User: The target is an RNA 2-O ribose methyltransferase substrate binding domain-containing protein from Thermodesulfobacteriota, possibly just one domain of it.

Target sequence: MTSFIYGINPVLEALKNNPQSIEKIWFDKNRLSGKKYQILEKAKKLGIPVKISEKLPPKIPAHLNTQGVVAYLLTFNYADLEDIVANWEKRSEVPLVVMLDEVEDPHNVGAIIRSADASGVHGVVIPKVRACEVTETVAKVSAGAVFNLPIAKVTNLKHALQFFKEKGLWVLGLTHKAEKSIYQLDLKIPLVLIVGNEGKGIRPGILEQCDFLAKIPMKGKVESLNVSVAAAIALFETQRQRSIF

Starting minibinder: MSKEKKERLRKLEELFERNMEAYKKLYDEMQEARKKDPDSEEYKELKKEFYELARKIRKILREYKKVERE

Folding the sequences together gives this model.
């Protein structure tokens, strides 16, 4: 099902308030004037694909008063764990999955998802409770990355970890209390990376499920990094080892 | 730690490394078979072998952790 909005003012409001939900914008070639140039300019600045043509796109009812502009909307749906498996199998890549253990701040969740997309992660797993859902705020902070990779919401993180372990993935917990640095571990293996709560870190029951623990070594006086920063460093080091960059 | 414990850990480390090397090779073979035909019997058999080897290695790692605590 294709979702869309139409008309000058509705499209302009979508660009203003929720641009990351827009897949592409169609313009009628013969009706480009006034505020539609404003829409076109904003779309180009935001990197939103634009199509200009004389013919009304398929599946837009001819009786609608589009005013010569239609915005197609992305739809967000949570994935199943099997969708994450299908993603790495279709891409023929060594799996990399990120799991958020009670990361509650939408800014951290959005930033982690953005980094996961940018680094080529195959899926993100979040718990159903004591967590931040994929909201409009998360989508905005992620710069729309929530639409680019499968995100699964699960009732029990331990069950999800067992699922991935049975698929041959190894579980790495990122904690500043670990003995080994991420730079000392072989990250070229099928991997689930776990990051934890902003204050408490990874829960003890989840730590018990980890095959390896790693830290990011630091020289200063602070004892830990913001969780989204730590995740990004670990993800890009993983892909550096895999010769992706 | 006792001499006996050190020898058990060393043997488990050797077993882990040998099986991990085989695991990485099997993963590459599995991916090559998938690229040719993701519906092939060859790919399905390699995938089954890969999952079984991963389970074996995880048992070795669990045994290592158990001995380490003794």
């Amino acid at each position: 099902m294709t979702s869309f909005i139409y008309g000058i003012n509705p499209v302009l409001e979508a660009l203003k308030n929720n641009p990351q939900s827009i897949e592409k914008i169609w313009f009628d070639k013969n009706r480009l004037s006034g505020k539609k140039y404003q829409i076109l300019e904003k779309a180009k600045k935001l990197g939103i694909p634009v199509k200009i043509s004389e013919k009304l796109p398929p599946k837009i009812p001819a009786h609608l008063n589009t005013q010569g502009v239609v915005a197609y909307l992305l739809t967000f749906n949570y994935a199943d764990l099997e969708d994450i498996v299908a993603n790495w199998e279709k891409r023929s890549e060594v799996p990399l999955v990120v799991m958020l253990d009670e990361v509650e701040d939408p800014h951290n969740v959005g930033a982690i998802i953005r980094s996961a997309d940018a680094s080529g992660v195959h899926g993100v797993v979040i718990p159903k409770v004591r967590a931040c859902e994929v909201t409009e705020t998360v989508a905005k902070v992620s710069a729309g990355a929530v639409f680019n990779l499968p995100i699964a919401k699960v009732t029990n993180l331990k069950h999800a970890l067992q699922f991935f372990k049975e698929k041959g993935l190894w579980v790495l917990g990122l904690t500043h209390k670990a003995e080994k640095s991420i730079y000392q571990l072989d990250l070229k293996i099928p991997l689930v990376l776990i990051v934890g709560n902003e204050g408490k870190g990874i829960r003890p029951g989840i730590l018990e499920q980890c095959d390896f623990l790693a830290k990011i070594p630091m020289k200063g006086k602070v004892e830990s990094l913001n969780v989204s920063v730590a995740a990004a460093i670990a993800l890009f080091e993983t892909q550096r080892q895999r010769s992706i960059f | 730690m006792s001499k006996e414990k050190k020898e058990r850990l060393r043997k488990l480390e050797e077993l882990f490394e040998r099986n991990m090397e085989a695991y990485k090779k099997l993963y590459d073979e599995m991916q090559e078979a998938r690229k040719k035909d993701p519906d092939s019997e060859e790919y399905k058999e390699l995938k089954k072998e890969f999952y079984e080897l991963a389970r074996k290695i995880r048992k070795i790692l669990r045994e290592y952790k158990k001995v380490e605590r003794e």

Model: Every structure and binding outcome here is a computed prediction rather than a measurement.

User: The first round tries Y43D. Is this a stronger or weaker binder than the starting design, our reference?

Model: Neither; it is predicted to bind about equally, so the reference stays. Tyr43, on the binder's second helix, only grazes the target's Glu89, and Asp43 makes no lasting contact. Binder Glu68 also comes near the like-charged target Glu179, with no evident net cost.

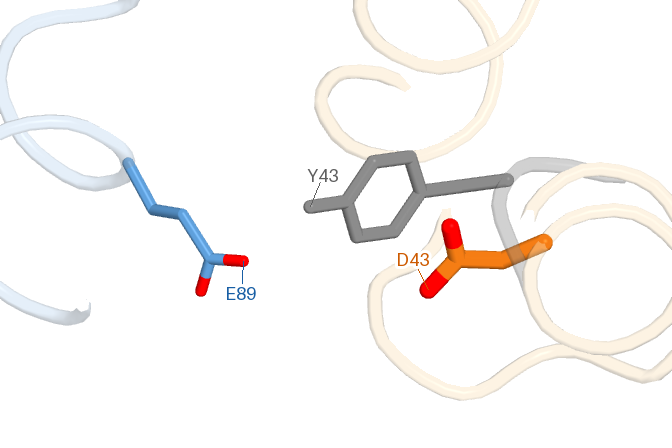
Y43D beside target Glu89, with the old side chain gray, the new one orange and target residues blue. Throughout, dashed lines are the polar contacts of just the one model drawn; the text counts only contacts that most of the models share.

User: Does R58E strengthen or weaken the complex?

Model: It weakens it greatly in the prediction and is dropped. Arg58, on the second helix, lies against the target's Lys165 and Trp170, hydrogen-bonds to the Leu169 backbone and forms a salt bridge with Asp211. With glutamate, the binder finds no reliable placement. An acid might suit Lys165, but it cannot donate that hydrogen bond and would probably repel Asp211.

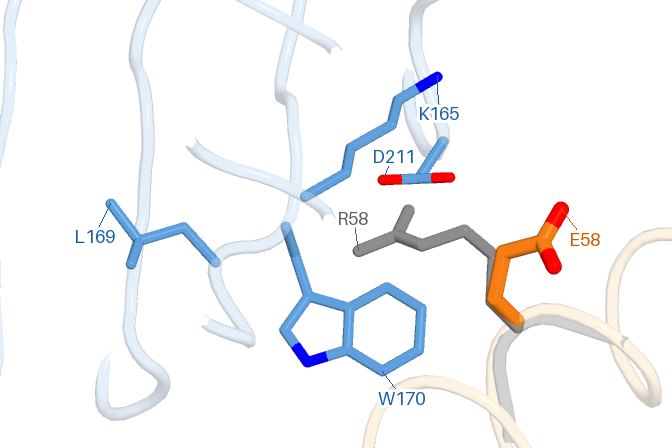
R58E laid onto the earlier design's pose, with target Lys165, Leu169, Trp170 and Asp211.

User: Does R34Q make the binder stickier?

Model: Yes, it is predicted to be stickier and becomes the reference. Arg34, on the first helix, rests against the target's Glu89 and hydrogen-bonds to its backbone and to Ser92. Gln34 keeps the Glu89 contacts and gives up Ser92, whose backbone now bonds to binder Gln31. A shorter, neutral amide may fit this polar edge more comfortably.

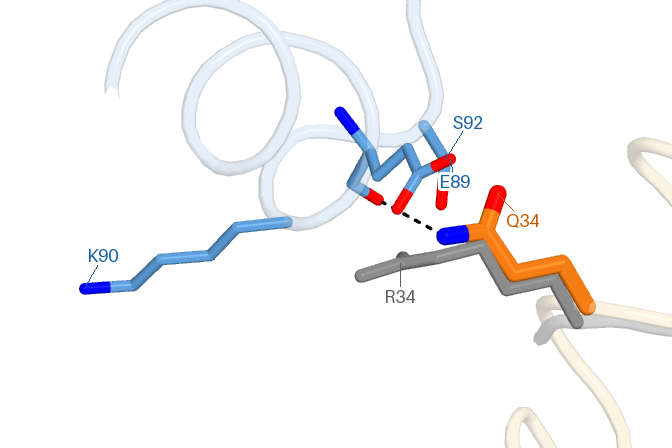
R34Q with target Glu89, Lys90 and Ser92.

User: True or false: relative to the reference, Y51R would favor binding.

Model: True, by the prediction, and it is carried forward. Tyr51, on the second helix, leans on the target's Lys167. Arg51 does too, while bringing two positive charges close together. The contacts don't explain the gain.

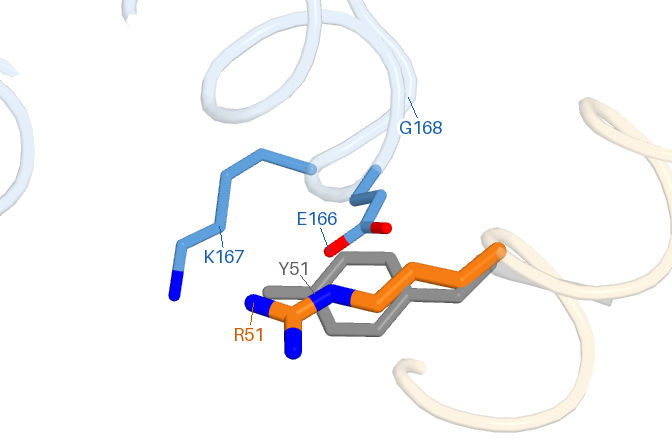
Y51R with target Glu166, Lys167 and Gly168.

User: With Y43W and R51K together, is the binder stronger or weaker?

Model: Much weaker, as modelled, so neither is kept. Trp43 loses the faint touch on the target's Glu89, and Lys51 trades target Lys167 for a salt bridge with Glu166. Binder Leu61 gains target Phe212, but binder Tyr23 comes away from Ile189 and Pro190, and binder Tyr27 loses its hydrogen bond to the Glu93 backbone. Loosening those tyrosines may outweigh the gains, though neither edit can be blamed alone.

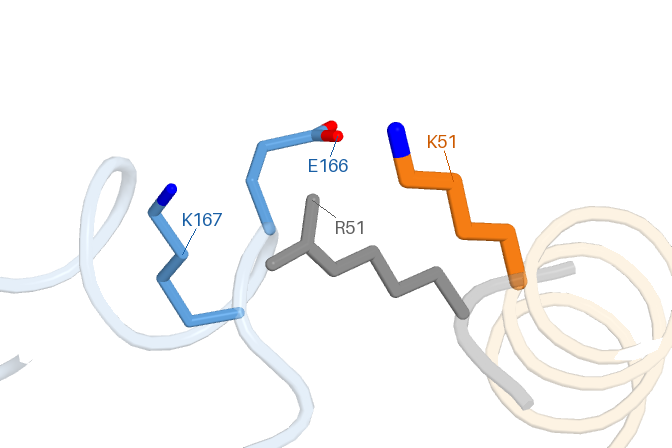
R51K with target Glu166 and Lys167.

User: What does R58I do to the strength of the complex?

Model: It is predicted to weaken it sharply and is discarded. Again no dependable binding arrangement emerges. Isoleucine is nonpolar, but it lacks arginine's reach and cannot bond to the target's Leu169 backbone or Asp211. Together with R58E, this suggests the position needs both a long chain and a positive, hydrogen-donating tip.

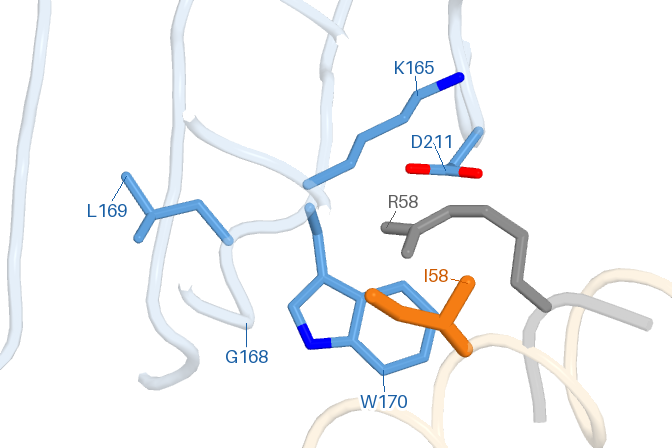
R58I with target Lys165, Gly168, Leu169, Trp170 and Asp211.

User: Is the binder any stickier with M20L?

Model: No, it is computed to be far less sticky, so methionine stays. Met20, on the first helix, nestles against the target's Trp170, while Leu20 holds no consistent contact. Both are hydrophobic, but the flexible, unbranched methionine probably reaches a ring that the shorter leucine cannot.

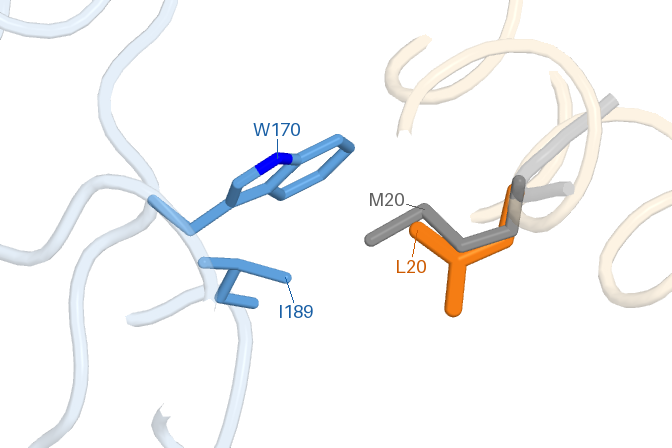
M20L with target Trp170 and Ile189.

User: True or false: Y23L would favor binding.

Model: False; it is predicted to disfavor binding heavily and is not kept. Tyr23, on the first helix, sits against the target's Trp170, Ile189 and Pro190, and hydrogen-bonds to Trp170 and the Gly168 backbone. With leucine, the binder's placement becomes uncertain. Tyrosine offers both a broad ring and a hydroxyl, and either loss could matter.

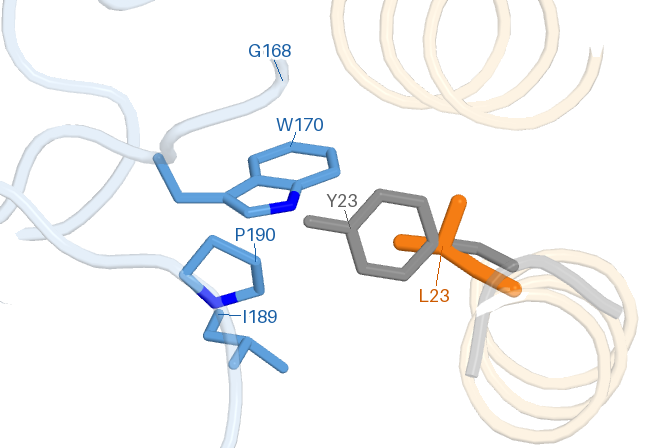
Y23L with target Gly168, Trp170, Ile189 and Pro190.

User: Which better describes the Q34K variant, stronger or weaker than the reference?

Model: Weaker, in the prediction, so Gln34 remains. Lys34 replaces the hydrogen bond to the target's Glu89 backbone with a salt bridge to its side chain. Binder Leu61 gains target Phe212, but binder Tyr27 loses Glu93 and Pro95, and binder Arg51 leaves Lys167. Both positive residues tried here trail glutamine, suggesting that fit matters more than pairing charges.

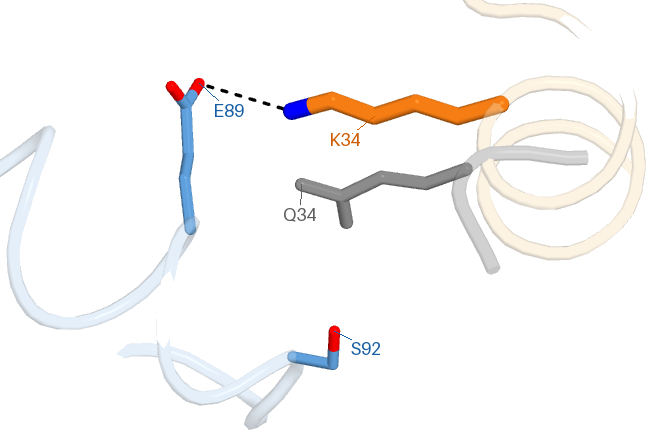
Q34K with target Glu89 and Ser92.

User: Does K47E strengthen or weaken the complex?

Model: It weakens the modelled complex greatly and is set aside. In the reference, Lys47 on the second helix forms a salt bridge with the target's Glu89. Glu47 has no stable partner and is probably repelled. Binder Tyr27 also loses its Glu93 bond and Arg51 its Lys167 contact, although Leu61 again meets target Phe212.

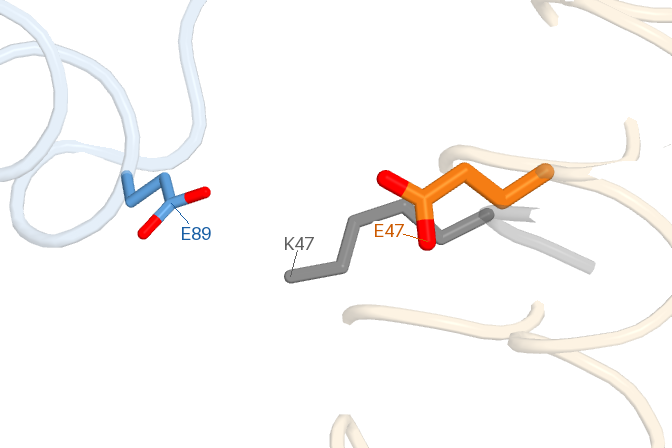
K47E with target Glu89.

User: Does Y43F make the binder stickier?

Model: No, it is predicted to be much less sticky, so Tyr43 stays. Phe43 no longer brushes the target's Glu89, and binder Tyr27 slips off target Pro95. Aspartate also lacks the hydroxyl and the Glu89 contact, yet is tolerated. This spot may prefer a polar group, but the contacts don't account for so large a drop.

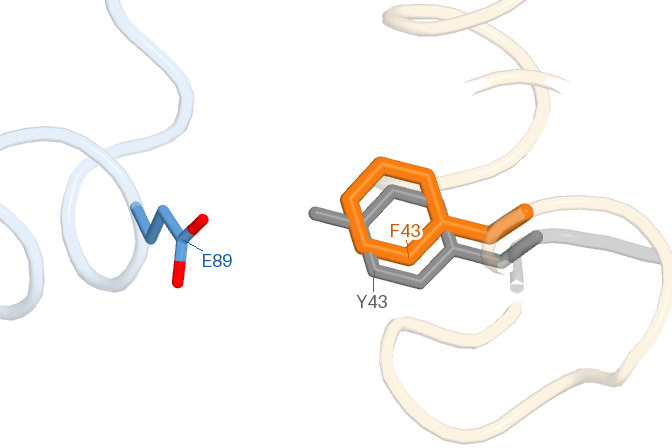
Y43F with target Glu89.

User: True or false: R51E would favor binding.

Model: False; predicted binding is essentially unaffected, and Arg51 stays. Arginine rests against the target's Lys167 despite their like charges, whereas Glu51 only skims Glu166 and Lys167. With opposite target charges side by side, the sign of the binder's charge may matter little.

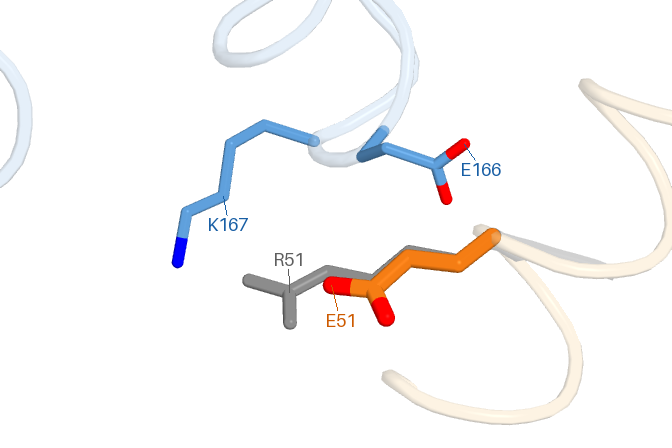
R51E with target Glu166 and Lys167.

User: Do I57A and R62Q together give a stronger or weaker binder?

Model: A much stronger one, as predicted, and both enter the reference. Both sit on the second helix. Ala57 still touches the target's Trp170, as Ile57 does, while neither Arg62 nor Gln62 contacts the target consistently. Binder Phe16 now reaches Trp170, and binder Leu61 reaches Phe212. The small alanine may let its neighbors close around these rings, but neither edit is tried alone, so the credit stays with the pair.

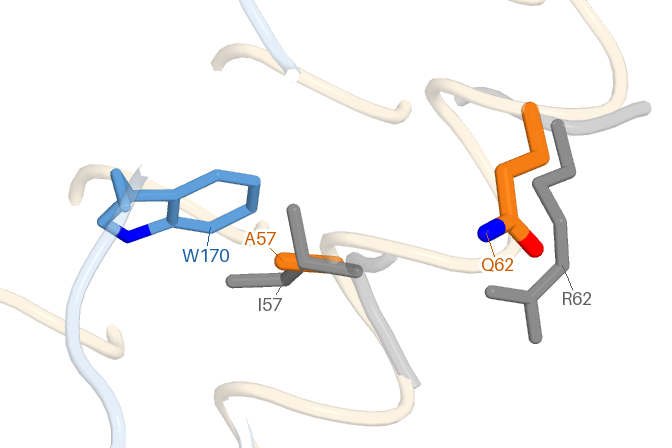
I57A and R62Q with target Trp170.

User: Is the complex strengthened or weakened by K25R?

Model: Neither, in the prediction, so the reference is unchanged. Position 25 on the first helix makes no lasting target contact as lysine or arginine, and the swap preserves its charge.

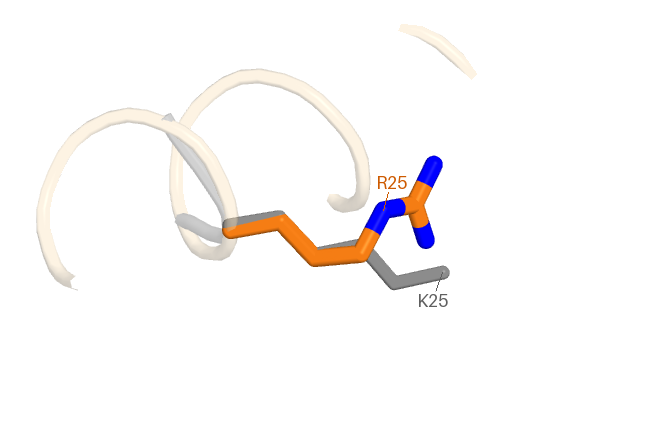
K25R, with no target residue close enough to be drawn.

User: Do Q34N and R51W together make the binder stickier?

Model: No, the pair is predicted to be far less sticky and is dropped. Asn34 bonds to the target's Ser92 backbone instead of Glu89's, and Trp51 leaves Lys167 for Pro95, Gly168, Leu169 and Pro190. The whole binder shifts. Its Tyr23 gains bonds to the backbones of target Lys188 and Ile189, but its Met20 exchanges Trp170 and Ile189 for Asp186, and its Phe16 loses Phe212. The disturbed hydrophobic packing probably outweighs the new contacts, though the edits' effects cannot be separated.

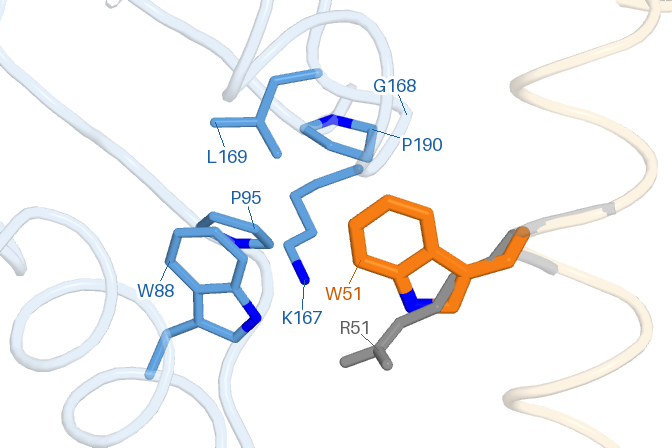
R51W, with the old binder laid onto the new pose, beside target Trp88, Pro95, Lys167, Gly168, Leu169 and Pro190.

User: Which design is best overall?

Model: The one carrying R34Q, Y51R, I57A and R62Q. It has a confidently modelled interface and is predicted to bind far better than the start.

Its sequence is: MSKEKKERLRKLEELFERNMEAYKKLYDEMQEAQKKDPDSEEYKELKKEFRELARKARKILQEYKKVERE

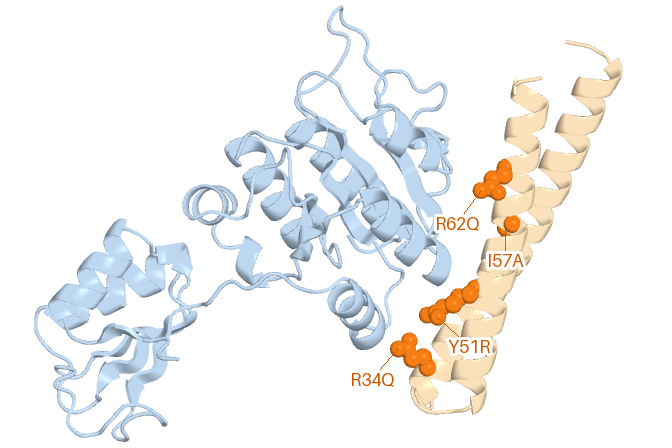
The whole final complex, with the target pale blue, the binder pale orange and side chains that differ from the start as orange spheres.

User: What does this target want from a binder?

Model: The predictions favor close packing around the target's Trp170, Ile189, Pro190 and Phe212, ringed by hydrogen bonds to its backbone. The binder supplies a flexible methionine at 20, a tyrosine that both packs and bonds at 23, and an arginine at 58 reaching target Leu169 and Asp211. Ala57 paired with Gln62 is favored, with Phe16 and Leu61 completing the hydrophobic cover.

Near the target's Glu89, the predictions favor a neutral glutamine at binder position 34 and a positive lysine at 47. Binder Tyr27, Lys24 and Lys65 also engage the target, at Glu93 to Pro95, Asp186, and Cys210 and Asp211 respectively. They are never edited, although several weaker variants loosen Tyr27. Position 51 accepts arginine or glutamate, 43 tyrosine or aspartate, and 25 lysine or arginine.

The predictions argue against leucine at 20 or 23, glutamate or isoleucine at 58, lysine at 34, glutamate at 47 and phenylalanine at 43. They also give little reason to pursue a new salt bridge or a bulky ring when it unsettles the existing packing.